# Antibody Fv designs against a Telluria group thioredoxin family protein

The starting design is an antibody Fv modelled against a thioredoxin family protein from the Telluria group. All structures and binding effects here are computed rather than measured.

Target: MNDTIETGFGPTFYHDGCSTCLQIADIFGRLMPGLAIVDLSKDAARIAEAEMLGVSVLPCLVADGEVLPVSQHSMLSELAEGAH

Starting design: VH: DVQLQESGPSLVKPSQTLSLTCSVTGDSITSSAWSWIRKFPGNRLEYMGYVNSEGGAKYNPSLKSRISITRDTSKNQYYLDLNSVTTEDTATYYCANLLLKYWGQGTLVTVSA VL: DIVLTQSPATLSVTPGNSVSLSCRASQSIDERLHWYQQKSHESPRLLIKYASTLLSGIPSRFSGSGSGTDFTLSINSVETEDFGMYFCQQRNNGRVTFGGGTKLEIK

Structure prediction before any mutation:
């Protein structure tokens, strides 16, 4: 098993909750059934995890041990305030 | 402020399972992800893995066949289980938040016959 | 895994003098390098995140620099409370590794 995709983790799309990111997330969700879509504006508990995995620009797809920026809309660092 | 405290046995025999508890106060464990780290004699630090806010875990590949990190949200605790230990697993074990800003005090676990 | 090599292993200094501690990564990690202090019988304390960002409450005599593979922690005018172990740490691509440490001791 790859060390970047472990039990309980599958392909995940991270975004900042803006209208552009929501449109992109909708497209990916339709094309990739079973994709986990994480809105970091609503799920602050996952910001540190995105940072740990190497996400820096949003929206970003993490799959098969790869960190794949989809667009350069925003920076994760702008959301990383107050992470535990 | 978030505070973390390790607890568990200080002595474990070879081939047994090392089991530790981290008690978290000052925040809910579902609000973040939480890590285990160990420090060997000679000052070498090793990151062991984490459990995320959804209960999923990711492990250091060097430990993957022996390690389990789990949690109990009702007790606000998370756990380390390390199977089939040898004397080379003797270390000070720390719990910490995911990004390693808040650390417990550490607990020394000795693996000896 | 990314190997972090710290040098020197031991650094002896008279309080009041300045020092620099080195951390070299086996491949580029951009600015994803963090510095910790660990004194005897204490847990590690985060000093600097992302190569150069000083944490709140850390004295301004501490500073960090570098990017890519070569990183430096500087302590301007070392005080007696600064003696102890210093570790660098990286977490690029979800893999966390630490350097072997530099012991800062009184000369």
């Amino acid at each position: 098993m790859n060390d970047t995709i472990e039990t309980g983790f599958g392909p995940t799309f991270y975004h900042d909750g803006c209208s552009t990111c929501l449109q992109i997330a909708d497209i990916f969700g339709r094309l990739m059934p079973g994709l986990a879509i994480v809105d970091l504006s609503k799920d602050a508990a996952r910001i540190a995890e995105a940072e740990m995995l190497g996400v820096s620009v949003l929206p970003c797809l993490v799959a098969d041990g790869e960190v794949l920026p989809v667009s350069q809309h925003s920076m994760l660092s702008e959301l990383a305030e107050g992470a535990h | 402020d978030v505070q973390l405290q390790e607890s568990g046995p200080s002595l474990v025999k070879p081939s047994q399972t090392l089991s530790l508890t981290c008690s978290v106060t000052g925040d809910s464990i579902t609000s973040s992800a939480w890590s285990w780290i160990r420090k060997f004699p000679g000052n070498r630090l090793e990151y062991m893995g984490y459990v995320n806010s959804e209960g999923g875990a990711k492990y250091n590949p060097s430990l993957k066949s022996r390690i389990s990190i789990t949690r109990d949200t009702s007790k606000n605790q998370y756990y380390l289980d390390l199977n089939s230990v040898t004397t080379e697993d003797t270390a000070t074990y720390y719990c910490a938040n995911l990004l390693l800003k808040y650390w417990g005090q550490g607990t020394l676990v000795t693996v000896s016959a | 895994d990314i190997v972090l090599t710290q040098s020197p292993a031991t650094l002896s200094v008279t309080p009041g003098n300045s020092v620099s501690l080195s951390c070299r990564a086996s491949q580029s990690i951009d600015e994803r390098l963090h510095w910790y202090q660990q004194k005897s019988h204490e847990s590690p304390r985060l000093l600097i995140k992302y190569a150069s960002t000083l944490l709140s409450g850390i004295p301004s005599r501490f500073s960090g620099s570098g990017s890519g593979t070569d990183f430096t922690l500087s302590i301007n005018s070392v005080e007696t409370e600064d003696f102890g172990m210093y570790f660098c740490q990286q977490r690029n691509n979800g893999r966390v590794t630490f350097g072997g440490g530099t012991k800062l001791e009184i000369k």

Numbering is sequential along each chain. H: and L: mark heavy and light chain residues, and unprefixed residues belong to the target.

The Fv sits on a target helix, with H:Leu98 and H:Leu99 of CDR-H3 against Ala48 and Met52. H:Tyr50 and H:Asn52 hydrogen-bond to Glu49, while L:Tyr50 and L:Arg91 engage Glu51. CDR-L3 also meets Met52, through L:Val96 and the backbone of L:Gly94.

## 1. H:S32E/H:G56N

H:S32E/H:G56N is predicted to be inconsequential for binding. In CDR-H1, H:Glu32 only grazes Ala45, as the serine does. In CDR-H2, H:Asn56 gives up the glycine's faint contact with Phe9. The starting design remains the current lead.

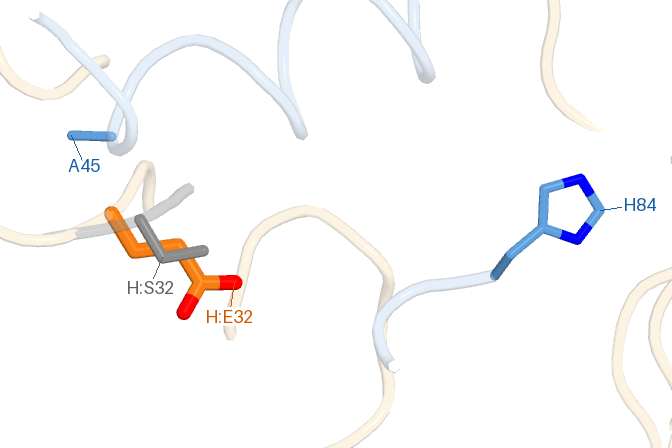
H:S32E near Ala45 and His84, with the old side chain gray, the new one orange and target residues blue. The close-ups each come from a single predicted structure, whose polar contacts are dashed; the description keeps to bonds found in a majority of the models.

## 2. L:N93D/L:V96N

The L:N93D/L:V96N variant shows a predicted affinity loss and is dropped. The model cannot place it reliably. Both mutations lie in CDR-L3: one puts a charge near Met52, Leu53 and Gly54, and the other swaps a valine resting on Met52 for an amide. Either could be too polar for this greasy patch.

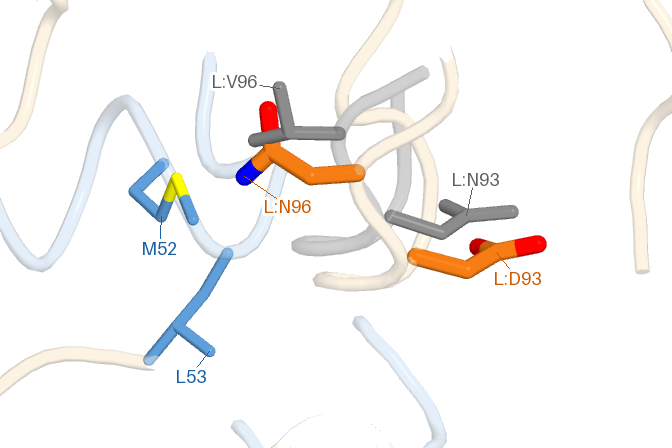
L:N93D/L:V96N with Met52 and Leu53.

## 3. L:R95F

Placed in the current lead, L:R95F leaves predicted binding about where it was and is not kept. The CDR-L3 arginine's salt bridge to Asp3 disappears, and the phenylalanine finds no lasting partner. That ion pair apparently contributes little.

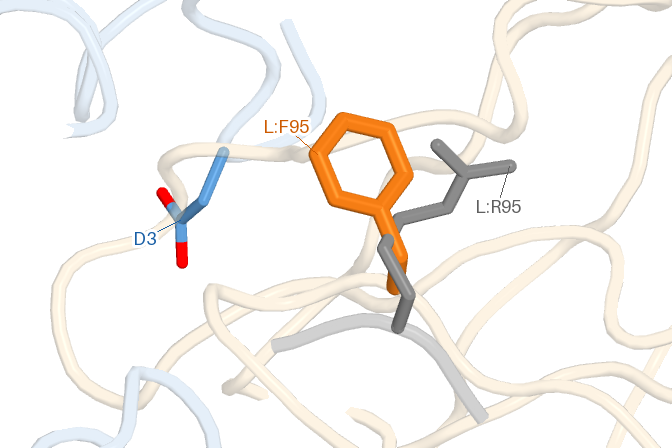
L:R95F with Asp3.

## 4. H:Y59L/L:N93L

Against the current lead, H:Y59L/L:N93L likely wins on binding, and both mutations carry forward. Where L:Asn93 only brushes the target, L:Leu93 lies against Gly65, Glu66 and Val67. H:Tyr50 also gains contact with Met52. In CDR-H2, H:Leu59 loses the tyrosine's marginal contact with Glu6. New nonpolar packing at L:93 is the more plausible cause, though this design does not separate the mutations.

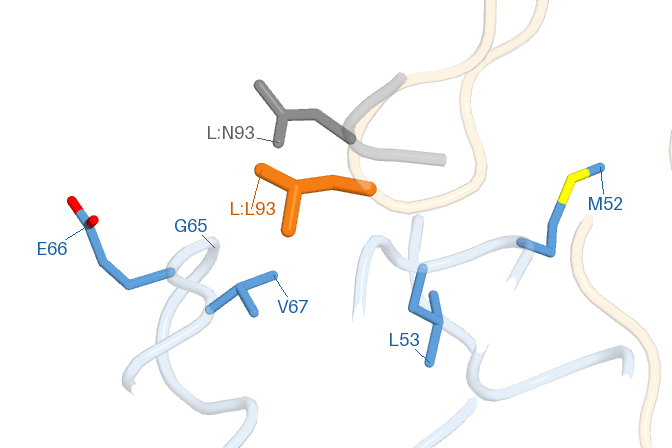
L:N93L with Met52, Leu53, Gly65, Glu66 and Val67.

## 5. H:L99F

With H:L99F, the binder is predicted to hold the target far less firmly, so leucine stays. The leucine fits against Ala48, Glu51 and Met52, whereas the variant has no dependable pose. A rigid aromatic ring may be too bulky here.

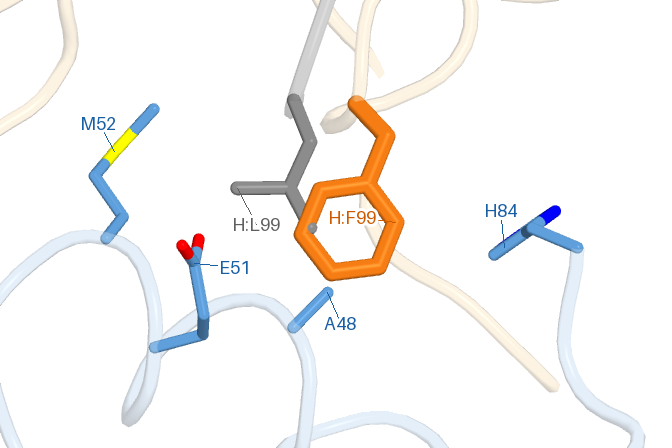
H:L99F with Ala48, Glu51, Met52 and His84.

## 6. H:L98I

The computed outcome of H:L98I is positive for binding, making this design the current lead. Both side chains touch Ala48, Glu49 and Met52, so the contacts do not explain the gain. Isoleucine's branch near the backbone may fit the helix better or steady CDR-H3.

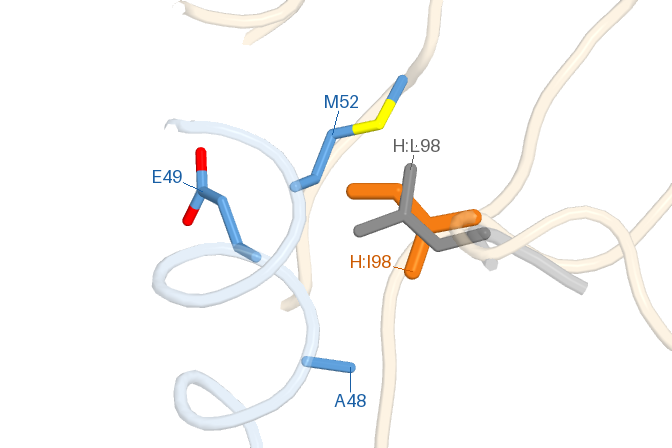
H:L98I with Ala48, Glu49 and Met52.

## 7. H:Y50G/L:R32K

H:Y50G/L:R32K is predicted to be very harmful to binding and is dropped. Glycine removes the tyrosine's hydrogen bond to Glu49 and its packing against Phe9, Glu49 and Met52. H:Asn52 and H:Ile98 also stop packing against Glu49. In CDR-L1, L:Lys32 bonds to the Gly54 backbone, which the arginine misses in the current lead. The missing ring probably dominates.

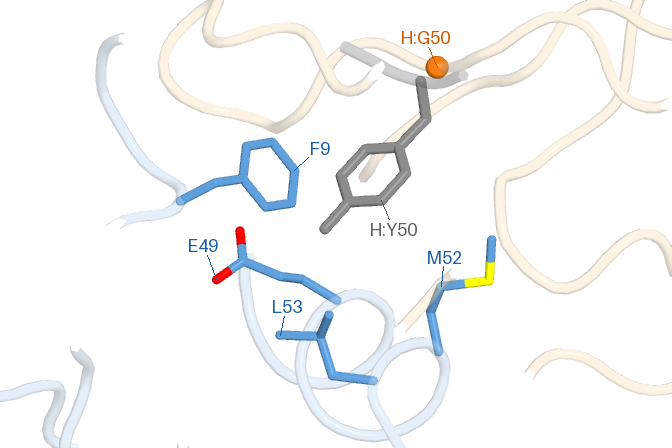
H:Y50G with Phe9, Glu49, Met52 and Leu53.

## 8. H:L100F

The H:L100F variant shows approximate parity in predicted affinity and is not kept. This CDR-H3 phenylalanine reaches Met52, which the leucine does not. However, the L:Arg91 salt bridge to Glu51 and the L:Gly94 backbone bond to Met52 are lost, perhaps offsetting the new packing.

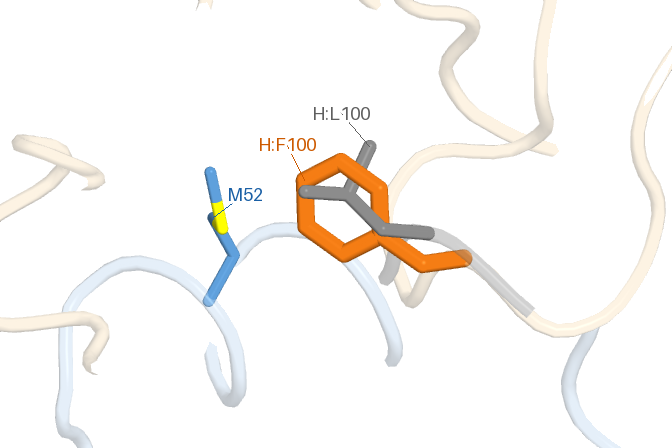
H:L100F with Met52.

## 9. H:L59N/H:I98A

In the current lead, H:L59N/H:I98A shifts predicted binding very unfavorably and is dropped. No trustworthy pose emerges. H:Leu59 only skims Thr7, while H:Ile98 covers Ala48, Glu49 and Met52, so shrinking the isoleucine is the likelier cause.

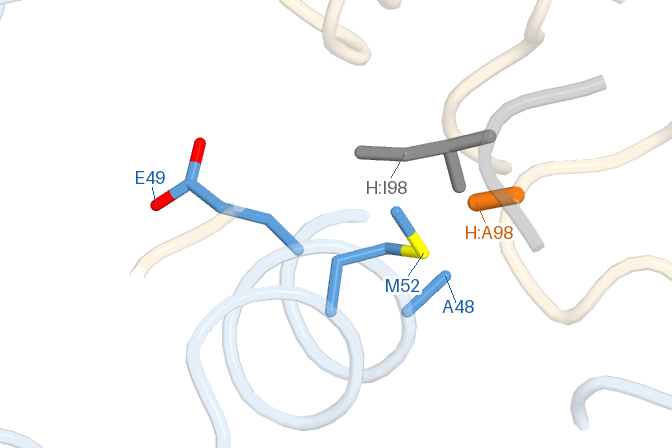
H:I98A with Ala48, Glu49 and Met52.

## 10. H:K58N

H:K58N likely ties with the current lead on binding and is not kept. The CDR-H2 lysine forms a salt bridge with Glu6 and lies against Phe9 and Leu53, while asparagine retains only Phe9. A new salt bridge between H:Glu54 and Arg46 may compensate.

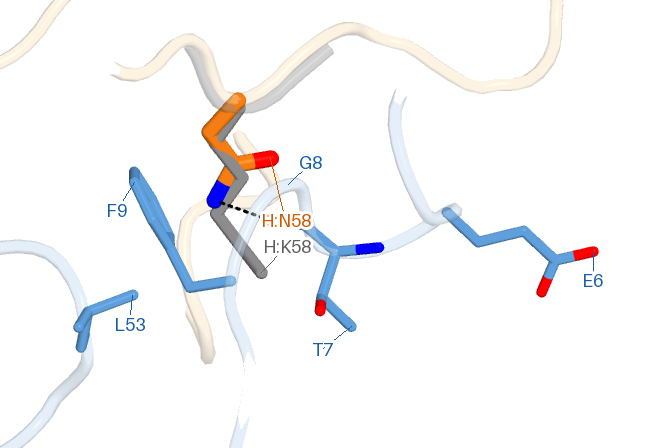
H:K58N with Glu6, Thr7, Gly8, Phe9 and Leu53.

## 11. H:L59Y/H:I98L/H:K101S/L:L93N

With H:L59Y/H:I98L/H:K101S/L:L93N, the modelled hold on the target is much weaker, and the design is dropped. It undoes the mutations of designs 4 and 6 and alters H:101 in CDR-H3, where neither residue engages the target. L:Asn93 hydrogen-bonds to the Leu53 and Gly65 backbones but loses packing against Glu66 and Val67. H:Leu98 keeps the isoleucine's partners, though H:Asn52 no longer packs against Glu49. The loss fits the earlier gains but cannot be assigned to one mutation.

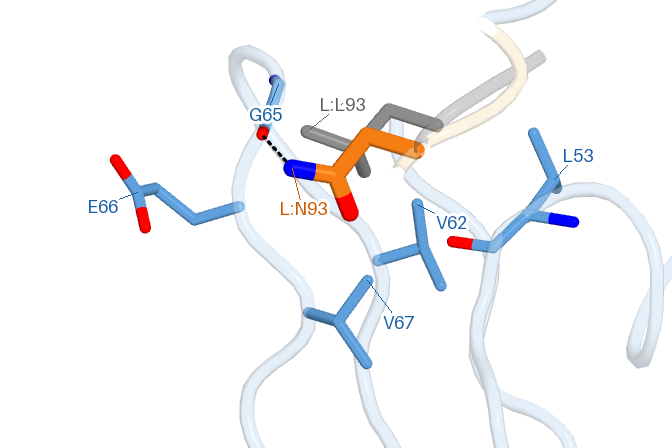
L:L93N with Leu53, Val62, Gly65, Glu66 and Val67.

## 12. H:Y50H/L:R91D

The computed outcome of H:Y50H/L:R91D is strongly negative for binding, and the current lead stands. The variant's placement is uncertain. Histidine may be too short to reproduce the tyrosine's bond to Glu49. Aspartate replaces an arginine that pairs with Glu51 and rests on Met52, and could repel the glutamate.

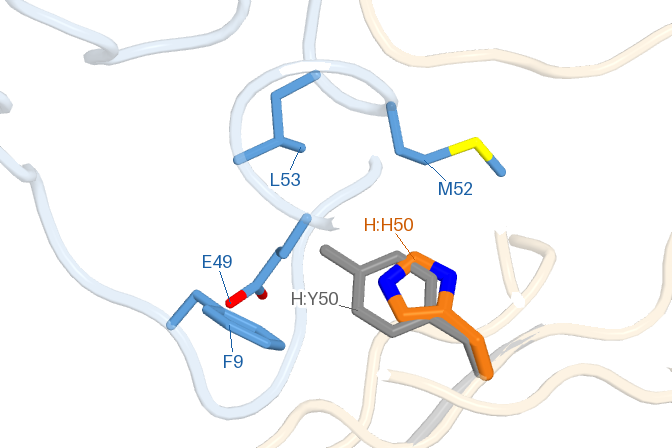
H:Y50H laid onto the earlier design's pose, with Phe9, Glu49, Met52 and Leu53.

## 13. H:G56S

For predicted binding, H:G56S makes little difference and is not kept. Serine settles against Phe9, which glycine hardly reaches, but this small contact seems to add little.

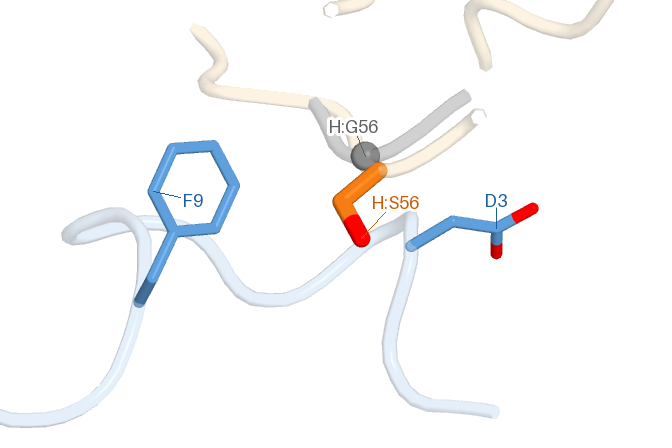
H:G56S with Asp3 and Phe9.

## 14. H:S53V/H:G56A/H:L99Y/L:G94R

The H:S53V/H:G56A/H:L99Y/L:G94R variant shows a large predicted affinity loss and is dropped. Without a reliable pose, the cause is unclear. Tyrosine at H:99 echoes the aromatic of design 5, and arginine at L:94 could disturb the backbone bond to Met52. The other mutations add bulk beside Ala45 and Phe9.

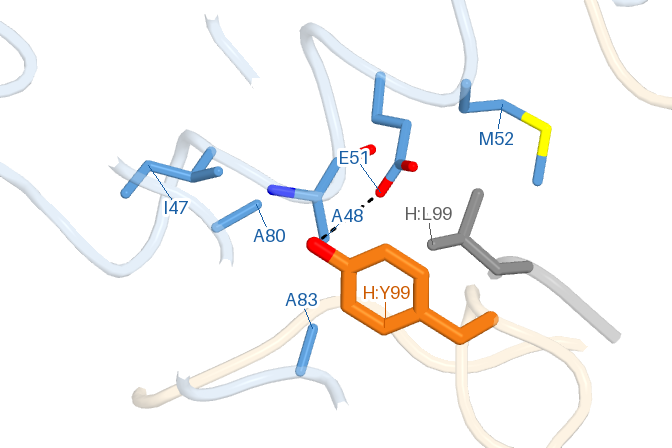
H:L99Y with Ile47, Ala48, Glu51, Met52, Ala80 and Ala83.

## 15. H:G56N/H:L100F/L:E31Q/L:N92F

Placed in the current lead, H:G56N/H:L100F/L:E31Q/L:N92F shifts predicted binding favorably, and all four mutations carry forward. L:Phe92 in CDR-L3 covers Gly54 and Val67, whereas the asparagine only grazes Met52 and Leu53. H:Asn56 now rests on Phe9 and H:Phe100 on Met52, while L:31 in CDR-L1 stays off the target. The gain comes despite losing the L:Arg91 salt bridge and L:Leu93's contact with Glu66.

Since both heavy chain mutations appeared in earlier ties, L:Phe92 is a plausible contributor, but no design isolates it.

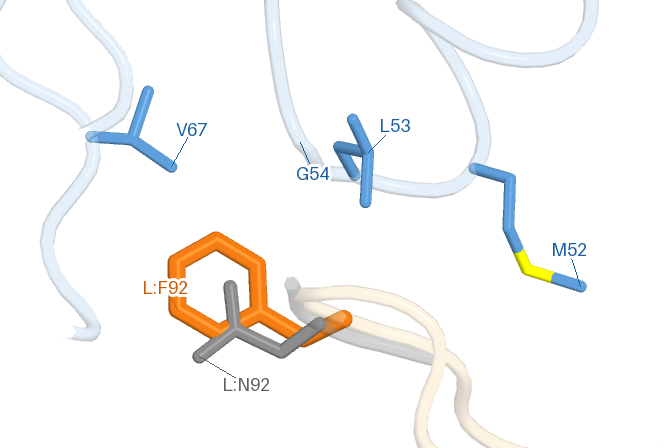
L:N92F with Met52, Leu53, Gly54 and Val67.

## 16. L:L93N

Against the current lead, L:L93N likely loses on binding, so leucine stays. L:Leu93 makes backbone bonds to Met52 and Leu53 and packs against Gly65 and Val67, while asparagine only skims the surface. L:Phe92 and H:Phe100 also lose their packing, although L:Arg32 gains a bond to Gly54. This single mutation suggests that the leucine helps seat its neighbors too.

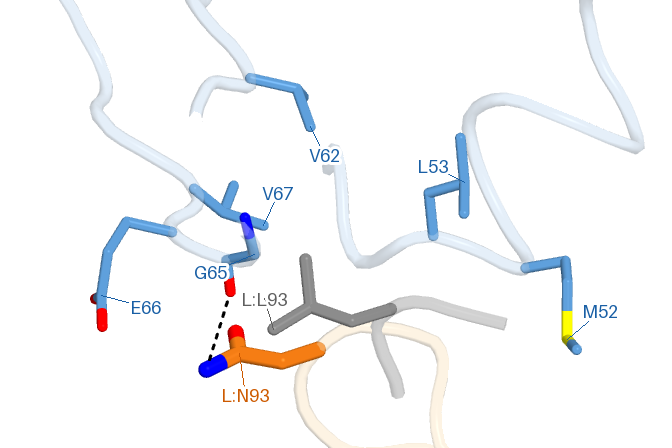
L:L93N with Met52, Leu53, Val62, Gly65, Glu66 and Val67.

## 17. H:I98A/L:F92L

With H:I98A/L:F92L, the binder is expected to hold the target far less firmly, and the design is dropped. H:Ala98 leaves Ala48 and Glu49 and hardly reaches Met52. L:Leu92 leaves Gly54 and Val67 and merely brushes Leu53. H:Tyr50 and H:Asn52 loosen from Glu49, and H:Lys58 loses its salt bridge. H:Tyr50 gains Met52 and L:Arg32 bonds to Gly54, but these apparently cannot offset two smaller side chains.

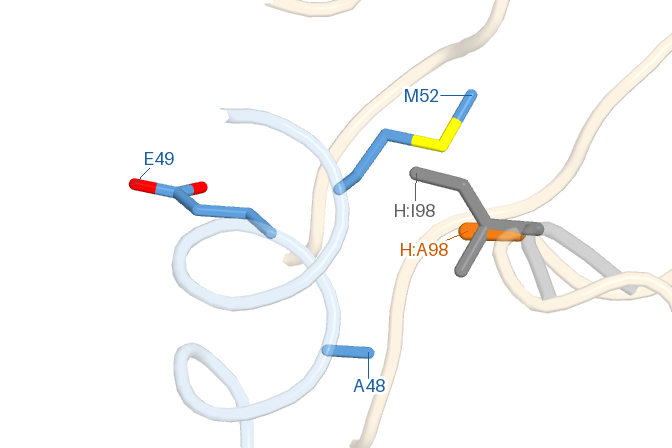
H:I98A with Ala48, Glu49 and Met52.

## What the target wants from a binder

The best design overall is design 15, carrying H:G56N/H:Y59L/H:L98I/H:L100F/L:E31Q/L:N92F/L:N93L. Its interface is confidently modelled, and its predicted binding is far better than the starting design's.

Final design: VH: DVQLQESGPSLVKPSQTLSLTCSVTGDSITSSAWSWIRKFPGNRLEYMGYVNSEGNAKLNPSLKSRISITRDTSKNQYYLDLNSVTTEDTATYYCANILFKYWGQGTLVTVSA VL: DIVLTQSPATLSVTPGNSVSLSCRASQSIDQRLHWYQQKSHESPRLLIKYASTLLSGIPSRFSGSGSGTDFTLSINSVETEDFGMYFCQQRFLGRVTFGGGTKLEIK

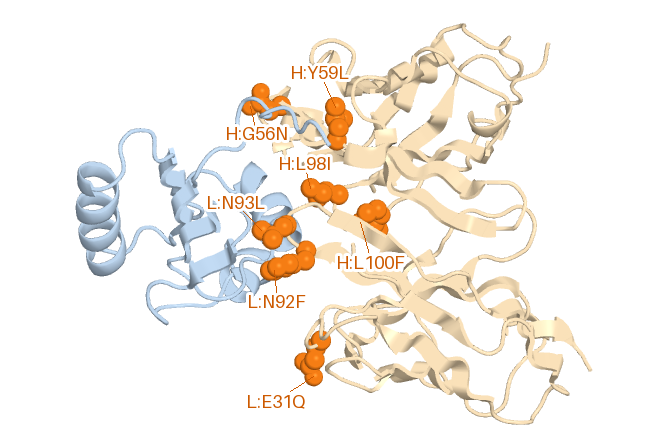
The final complex, with the target pale blue, the binder pale orange and side chains that differ from the start as orange spheres.

The predictions favor close nonpolar packing around Ala48 and Met52, with isoleucine at H:98, leucine at H:99 and valine at L:96. They also favor extending CDR-L3 toward Val67 with leucine at L:93 and, less certainly, phenylalanine at L:92. The best design retains hydrogen bonds from H:Tyr50 and H:Asn52 to Glu49, from L:Tyr50 to Glu51, and from the CDR-L3 backbone to Met52 and Leu53. Salt bridges to Asp3 and Glu6 appear replaceable.

Single mutations argue against phenylalanine at H:99 and asparagine at L:93. Combined mutations suggest also avoiding alanine at H:98, smaller residues at H:50, a polar residue at L:96, acids at L:91 or L:93, and bulk at L:94.